The target was 5-carboxymethyl-2-hydroxymuconate Delta-isomerase from Pseudoalteromonas: MPHFILEHSANLPIETEALVSQVQQFACACGLFDPTSVKTRAVAFEHFQLGDGKQGFIHLQIHMMAGRTLEQKQMLTEGALKLLLAKVGEHFALSVHCYDLLSDIYRKN

The starting binder was a nanobody, numbered sequentially along its chain: QVQLVESGGGLVQAGGSLRLSCAASGYTSSIVWMGWYRQAPGKERELVAGITVDGDYTYYADSVKGRFTISRDNAKNTVYLQMNSLKPEDTAVYYCAALTKTSGYEHYWGQGTQVTVSS

The predicted pose of the binder on its target:
């Protein structure tokens, strides 16, 4: 059930499909989720401005059911950040955050 | 319930190799992922490598990429960690872990095996 959503500048130095595949692989193998429930996608922004002068950006949102510990969440976001850094390098502004979903208001088919 | 039993730890010189094994028993049909964590004294536990039961996905921490290989023998419900080019920084207790899916998701842990890499 987790959703991995890559928001990024349109100027990435790698193919977006390859990045999505790498994030999917990380999500499925990090030991926190049923691999069959992971959904990974990306959206490119053609228009953006960054206050730090970086070349571009990637922000990864991870939406998942509540119940993981703070330590599990830290491993998740740190691991994802390292993956992004390895793929695009230090000239991109990189950030990752995960969000707890409440089961009482989550619906799916 | 799932039980996990690690083996293969020990003392080795830097540059050497070790192979860890983890045998799962009990309700093993519920396992969807297996992996290895490690914890050095005074440090937080970190995920080292993981593999899905179907083998489609693997994960490696950056610190072990190219040196460690995780593999699984589905017929024996056993996961292996081949550790090559060992460094003193790899010294830790290594824990096998499994993620299960029944009516919910549960993690199971082995008791751990010590790996010590001397200079």
């Amino acid at each position: 059930m987790p959703h991995f959503i890559l928001e990024h500048s349109a100027n990435l130095p790698i193919e977006t499909e390859a990045l999505v595949s790498q994030v999917q692989q990380f999500a499925c193998a990090c030991g926190l989720f049923d691999p069959t429930s992971v959904k990974t996608r990306a959206v490119a922004f053609e228009h953006f401005q960054l206050g730090d002068g970086k070349q571009g950006f990637i922000h990864l949102q991870i939406h998942m059911m509540a119940g993981r510990t703070l330590e599990q969440k830290q491993m998740l976001t740190e691991g994802a950040l390292k993956l992004l850094l390895a793929k695009v390098g230090e000239h991109f502004a990189l950030s990752v955050h995960c969000y707890d979903l409440l089961s009482d208001i989550y619906r799916k088919n | 319930q799932v039980q996990l039993v690690e083996s293969g730890g020990g003392l080795v010189q830097a540059g050497g190799s070790l192979r860890l094994s983890c045998a799962a028993s009990g309700y093993t049909s519920s396992i969807v992922w297996m992996g290895w964590y490690r914890q050095a004294p005074g440090k937080e536990r970190e995920l080292v490598a993981g593999i899905t039961v179907d083998g489609d996905y693997t994960y490696y921490a950056d610190s072990v990429k190219g040196r460690f290989t995780i593999s699984r023998d589905n017929a024996k419900n056993t996961v292996y960690l081949q550790m090559n080019s060992l460094k003193p920084e790899d010294t830790a207790v290594y824990y096998c872990a499994a993620l299960t899916k029944t009516s919910g998701y549960e993690h199971y842990w082995g008791q751990g095996t010590q790996v010590t890499v001397s200079s």

All structures and binding outcomes described here came from computation rather than experiment.

The first design, T52K+T58A+Y59N, was flagged for a large loss of predicted affinity. In CDR2 of the starting binder, T52 had rested on target P35, the backbone of T58 had hydrogen-bonded to target Q25, and Y59 had covered target F26 and A29. The variant could not be placed reliably, perhaps because lysine and asparagine suited these nonpolar contacts poorly. The starting binder remained the reference.

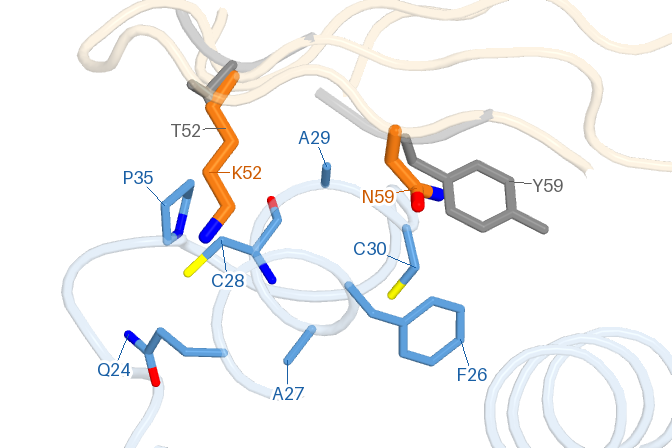
T52K and Y59N laid onto the earlier pose near target F26, A29 and P35, with old side chains gray, new ones orange and target residues blue. Dashes in these pictures mark polar contacts in a single prediction; the text goes by what most predictions agree on, which may be fewer bonds.

For binding to the target, T52A+D54T was predicted to be beneficial. Alanine kept the contact with target P35, while T54 grazed target P35 and T36, where aspartate had made no lasting contact. Binder V32 also gained packing against target D34, and binder Y105 against target F33 and R68. Removing a negative charge near target D34 may have helped, but neither swap was tested alone. This design became the reference.

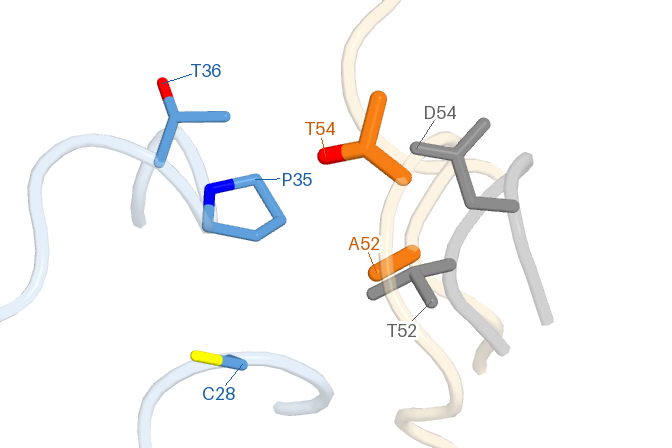
T52A+D54T beside target C28, P35 and T36.

With Y59A+L99S, computed affinity went sharply down. Binder Y59 had lain against target F26 and A29, and binder L99 against target L32 and F33. Shrinking both side chains presumably removed hydrophobic packing from two patches at once, and no dependable complex emerged.

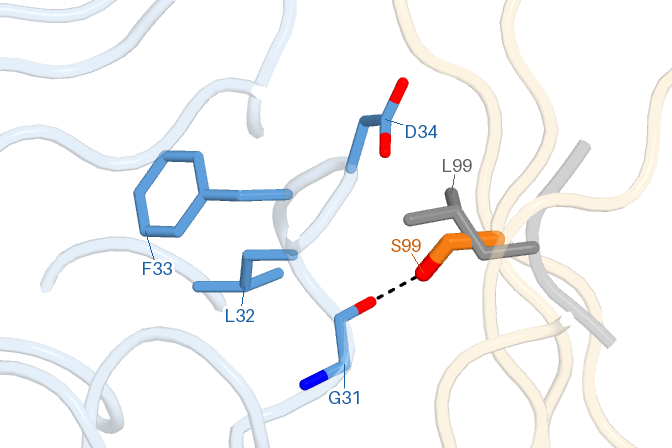
L99S beside target L32 and F33.

If G50E+Y105R was made, binding was expected to be far poorer. Binder G50 had just reached target A29, while Y105 in CDR3 had packed against target F33, D34 and R68 and hydrogen-bonded to the D34 backbone. The new pose was uncertain. Glutamate may have lacked room, and arginine may have been repelled by target R68.

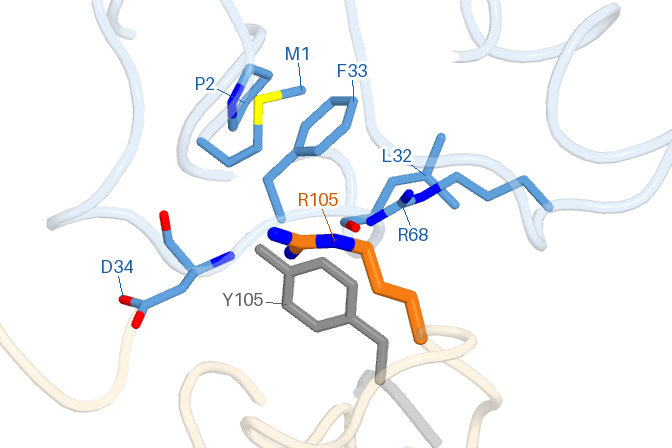
Y105R laid onto the earlier pose near target F33, D34 and R68.

T54N+Y57G drew a flag for a steep fall in predicted affinity. Binder T54 had been marginal, but Y57 had stretched across target Q24, Q25 and C28. The model found no convincing placement, plausibly because glycine removed that cover from the helix and made CDR2 more flexible.

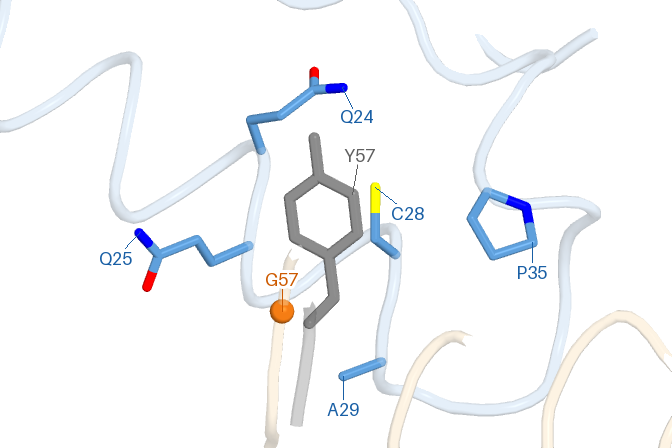
Y57G beside target Q24, Q25 and C28.

For modelled binding, V32H+Y57I+H107L was severely detrimental. Besides replacing the ring at binder position 57, it altered V32, which had sat against target D34 and P35, and H107, which had hydrogen-bonded to the backbone of target G31. A leucine side chain cannot make such a bond, but without a reliable structure the three effects could not be separated.

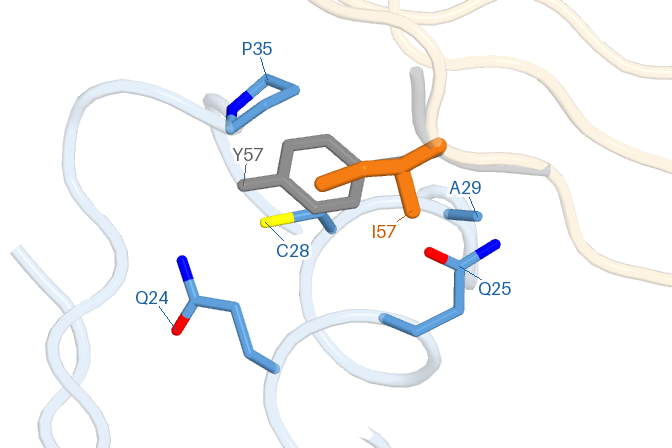
Y57I laid onto the earlier pose near target Q24, Q25 and C28.

With T102S, computed affinity stayed essentially flat. Neither threonine nor serine at this CDR3 position touched the target consistently, so the lost methyl group apparently mattered little. The swap was not kept.

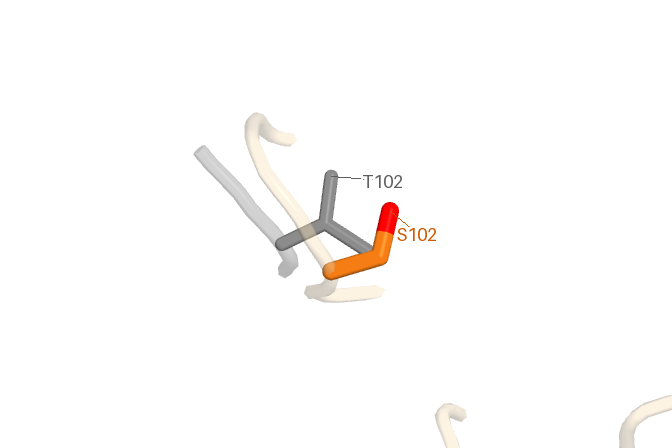
T102S, with no target residue near enough to be drawn.

Given Y57K+T58I+Y105V, binding was expected to be much poorer. The binder gave up tyrosines that had met target Q24, Q25 and C28 on one side and target F33, D34 and R68 on the other. Binder T58 had bonded to target Q25 through its backbone, which isoleucine could in principle also do. The lost rings were therefore likelier causes, though the binding mode was unresolved.

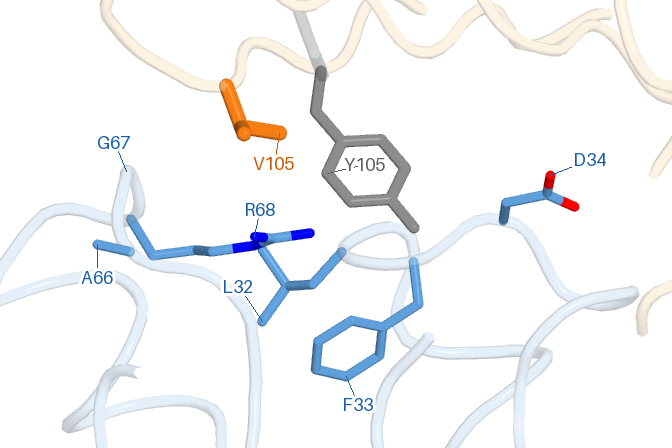
Y105V beside target F33, D34 and R68.

Y105L was flagged for a gain in predicted affinity. Tyrosine had packed against target F33, D34 and R68, whereas leucine only brushed these and target L32, and the hydrogen bond to the D34 backbone disappeared. These lighter contacts did not explain the gain. Y105L joined T52A+D54T in the reference.

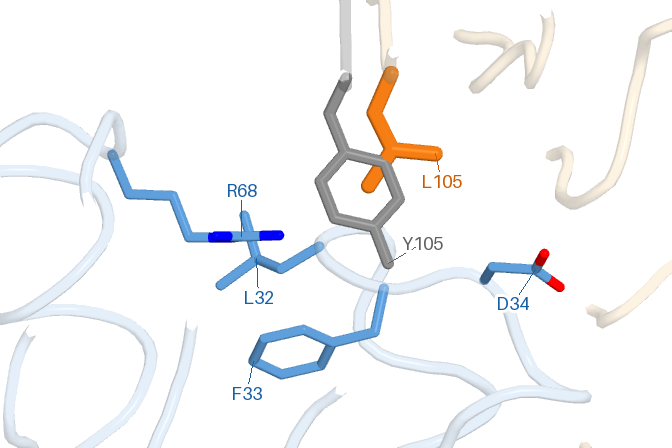
Y105L beside target L32, F33, D34 and R68.

For binding to the target, H107Y was predicted to be about neutral. Both side chains can donate a hydrogen bond, and both residues bonded to the backbone of target G31, which probably made them interchangeable. The reference kept histidine.

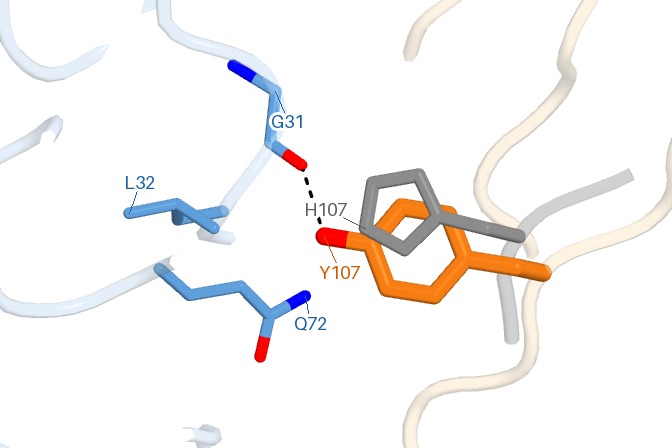
H107Y beside target G31, L32 and Q72.

With A52I+V53A+H107Y, computed affinity went up. Binder A52 had packed only against target P35, but isoleucine reached target C28 and A29 as well. Binder position 53 still made no steady contact, and Y107 preserved the bond to target G31, so better filling of the nonpolar patch by I52 was the likeliest explanation. Elsewhere, binder L105 settled onto target D34, while binder L99 eased away from target L32 and F33 and binder K101 lost its salt bridge to D34. All three swaps entered the reference.

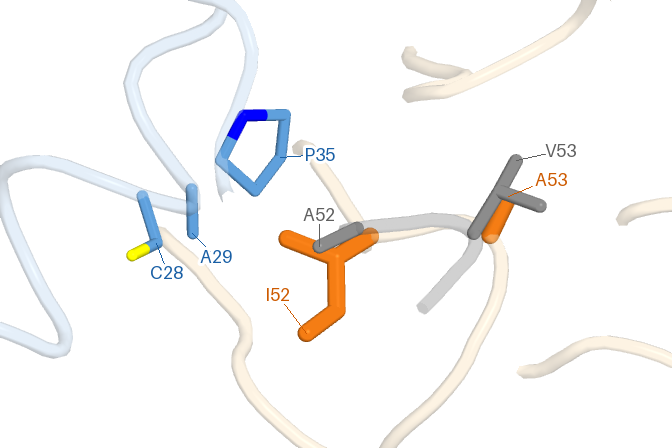
A52I and V53A, shown with target C28, A29 and P35.

If L99F+Y107I was introduced, binding was expected to be far weaker. Binder L99 had only skimmed target G31, L32 and F33, yet a rigid phenyl ring need not have fitted there. An isoleucine side chain also offered no donor to replace the bond from binder Y107 to target G31. No trustworthy pose was available to distinguish these possibilities.

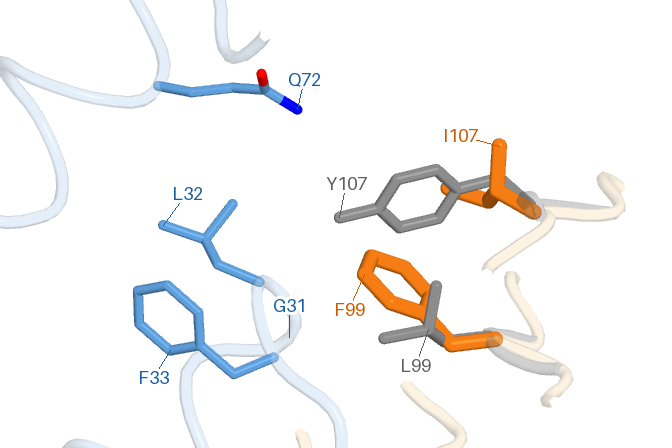
L99F+Y107I laid onto the earlier pose near target G31, L32 and F33.

W33F+Y57L+L99R raised a flag for a large drop in predicted affinity. W33 in CDR1 had spanned target A29, C30 and G31 and hydrogen-bonded to the A29 backbone, and phenylalanine lacks its indole NH. The binder also lost the ring at 57 and took on a charge near hydrophobic target L32 and F33. Any of these might have explained why it found no clear position on the target.

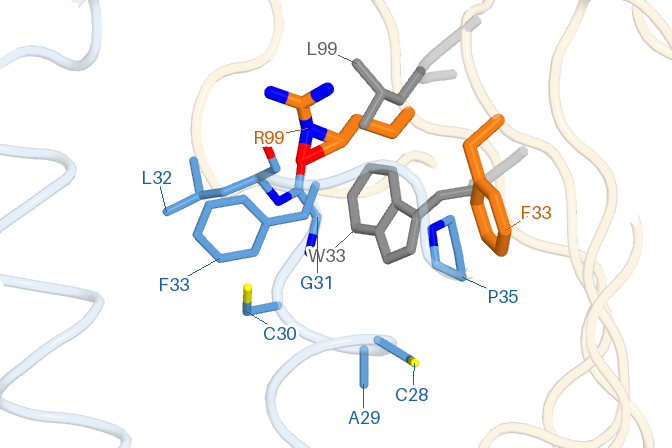
W33F and L99R beside target A29, C30, G31, L32 and F33.

For modelled binding, I52T+Y107H was detrimental. Threonine held on to target C28 and P35 but lost A29, while histidine kept the bond to target G31. Binder L99 regained packing against target F33, and binder K101 its salt bridge to target D34, without making up the difference. Since the exchange at 107 had earlier been neutral, the result pointed to the larger, nonpolar isoleucine at 52, which the reference retained.

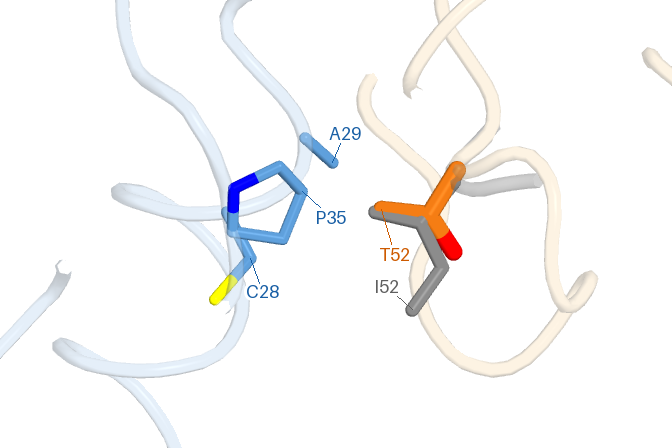
I52T beside target C28, A29 and P35.

With Y59I, computed affinity went down. Isoleucine met target F26, A29 and C30 just as tyrosine had, but L47 in the binder's framework lost its packing against C30. The broad aromatic ring may have fitted the helix better and helped keep that neighbouring contact in place.

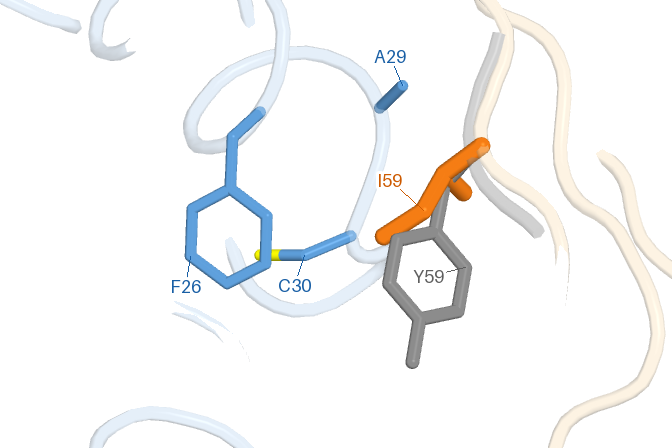
Y59I beside target F26, A29 and C30.

Given G50R+L99I+L105T, binding was expected to be much poorer. Arginine put bulk and charge where binder G50 had lain close to target A29, and threonine shortened a side chain that had rested on target F33 and D34. The complex could not be modelled with confidence. As with G50E, crowding was plausible, but the accompanying swaps left it unproven.

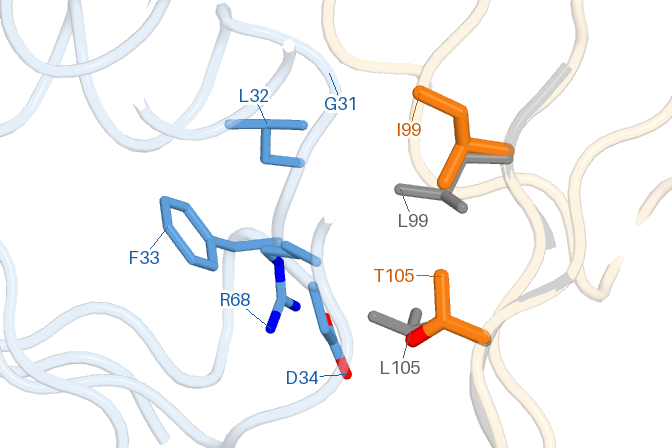
L105T and L99I laid onto the earlier pose near target L32, F33 and D34.

K101S+Y107T was flagged for a heavy loss of predicted affinity. Serine formed a hydrogen bond to target D34, which lysine had only grazed, and binder V32 gained packing there too. Threonine at 107, however, lost steady contact with the target. The bond to the target G31 backbone thus seemed worth more than the additions at D34.

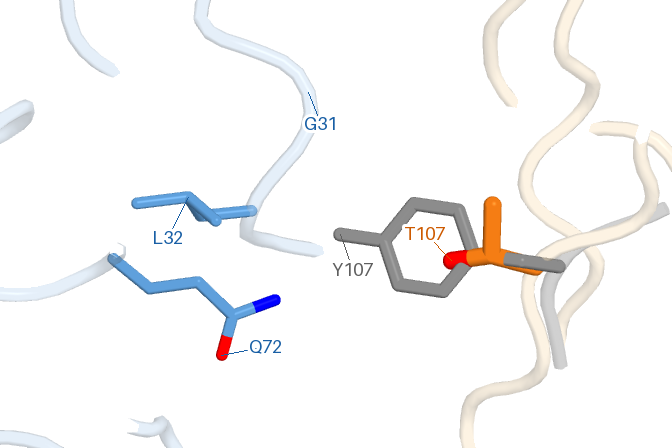
Y107T, shown with target G31, L32 and Q72.

For binding to the target, K101S+L105Y+Y107H was predicted to be strongly detrimental. Histidine maintained the bond to target G31, but serine made no lasting contact. Where leucine had rested on target F33 and D34, tyrosine instead lay against target G67 and R68 and bonded to the G67 backbone. That shift may have been costly, although K101S, shared with the previous design, could also have contributed.

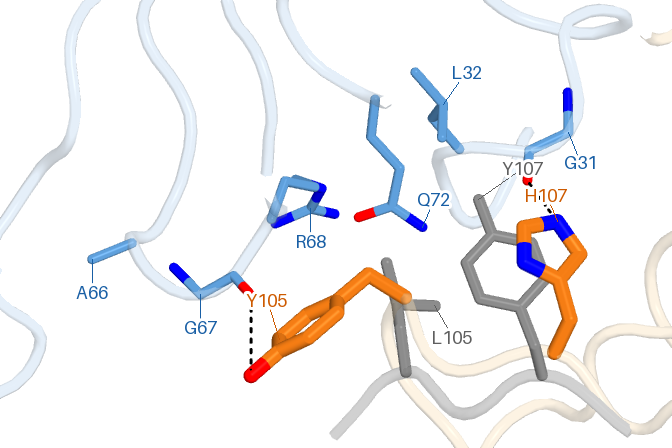
L105Y and Y107H near target G31, G67 and R68, with the old binder laid onto the new pose.

The best design overall was the reference established by A52I+V53A+H107Y. It differed from the start by T52I+V53A+D54T+Y105L+H107Y and was predicted to bind far better, with a confidently modelled interface.

Its sequence was: QVQLVESGGGLVQAGGSLRLSCAASGYTSSIVWMGWYRQAPGKERELVAGIIATGDYTYYADSVKGRFTISRDNAKNTVYLQMNSLKPEDTAVYYCAALTKTSGLEYYWGQGTQVTVSS

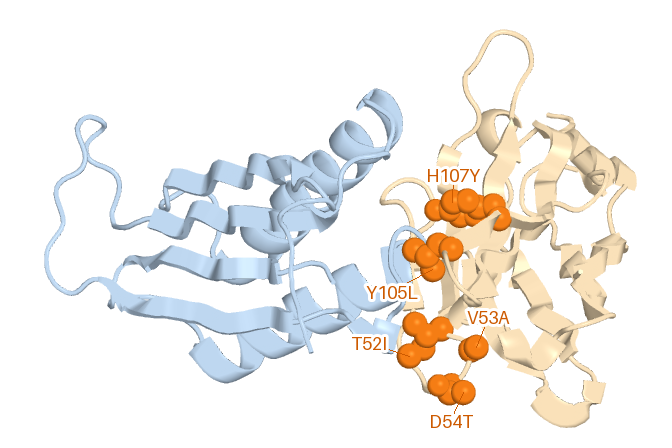
The final complex, with the target pale blue, the binder pale orange and side chains that differ from the start as orange spheres.

The predictions favored a binder that covered the target from Q24 to P35 with aromatic and aliphatic side chains and hydrogen-bonded to its backbone. Binder Y57 lay on target Q24, Q25 and C28, and binder Y59 on target F26, A29 and C30, with framework L47 also against C30. Binder W33 bonded to target A29, while binder position 107 suited a ring able to bond to target G31, either tyrosine or histidine. Isoleucine appeared best of the residues tried at binder position 52, linking target C28 and A29 to P35, which binder V32 also touched. At binder position 105, beside target F33 and D34, leucine was preferred to tyrosine.

The predictions disfavored isoleucine at binder position 59. They also went against every design that replaced Y57, L99 or K101, put a charged residue at 50, or left 107 without a ring, although those swaps were only seen in combination. Extra polar contacts were no guarantee of higher predicted affinity, which rose even as a hydrogen bond and then a salt bridge to target D34 were lost.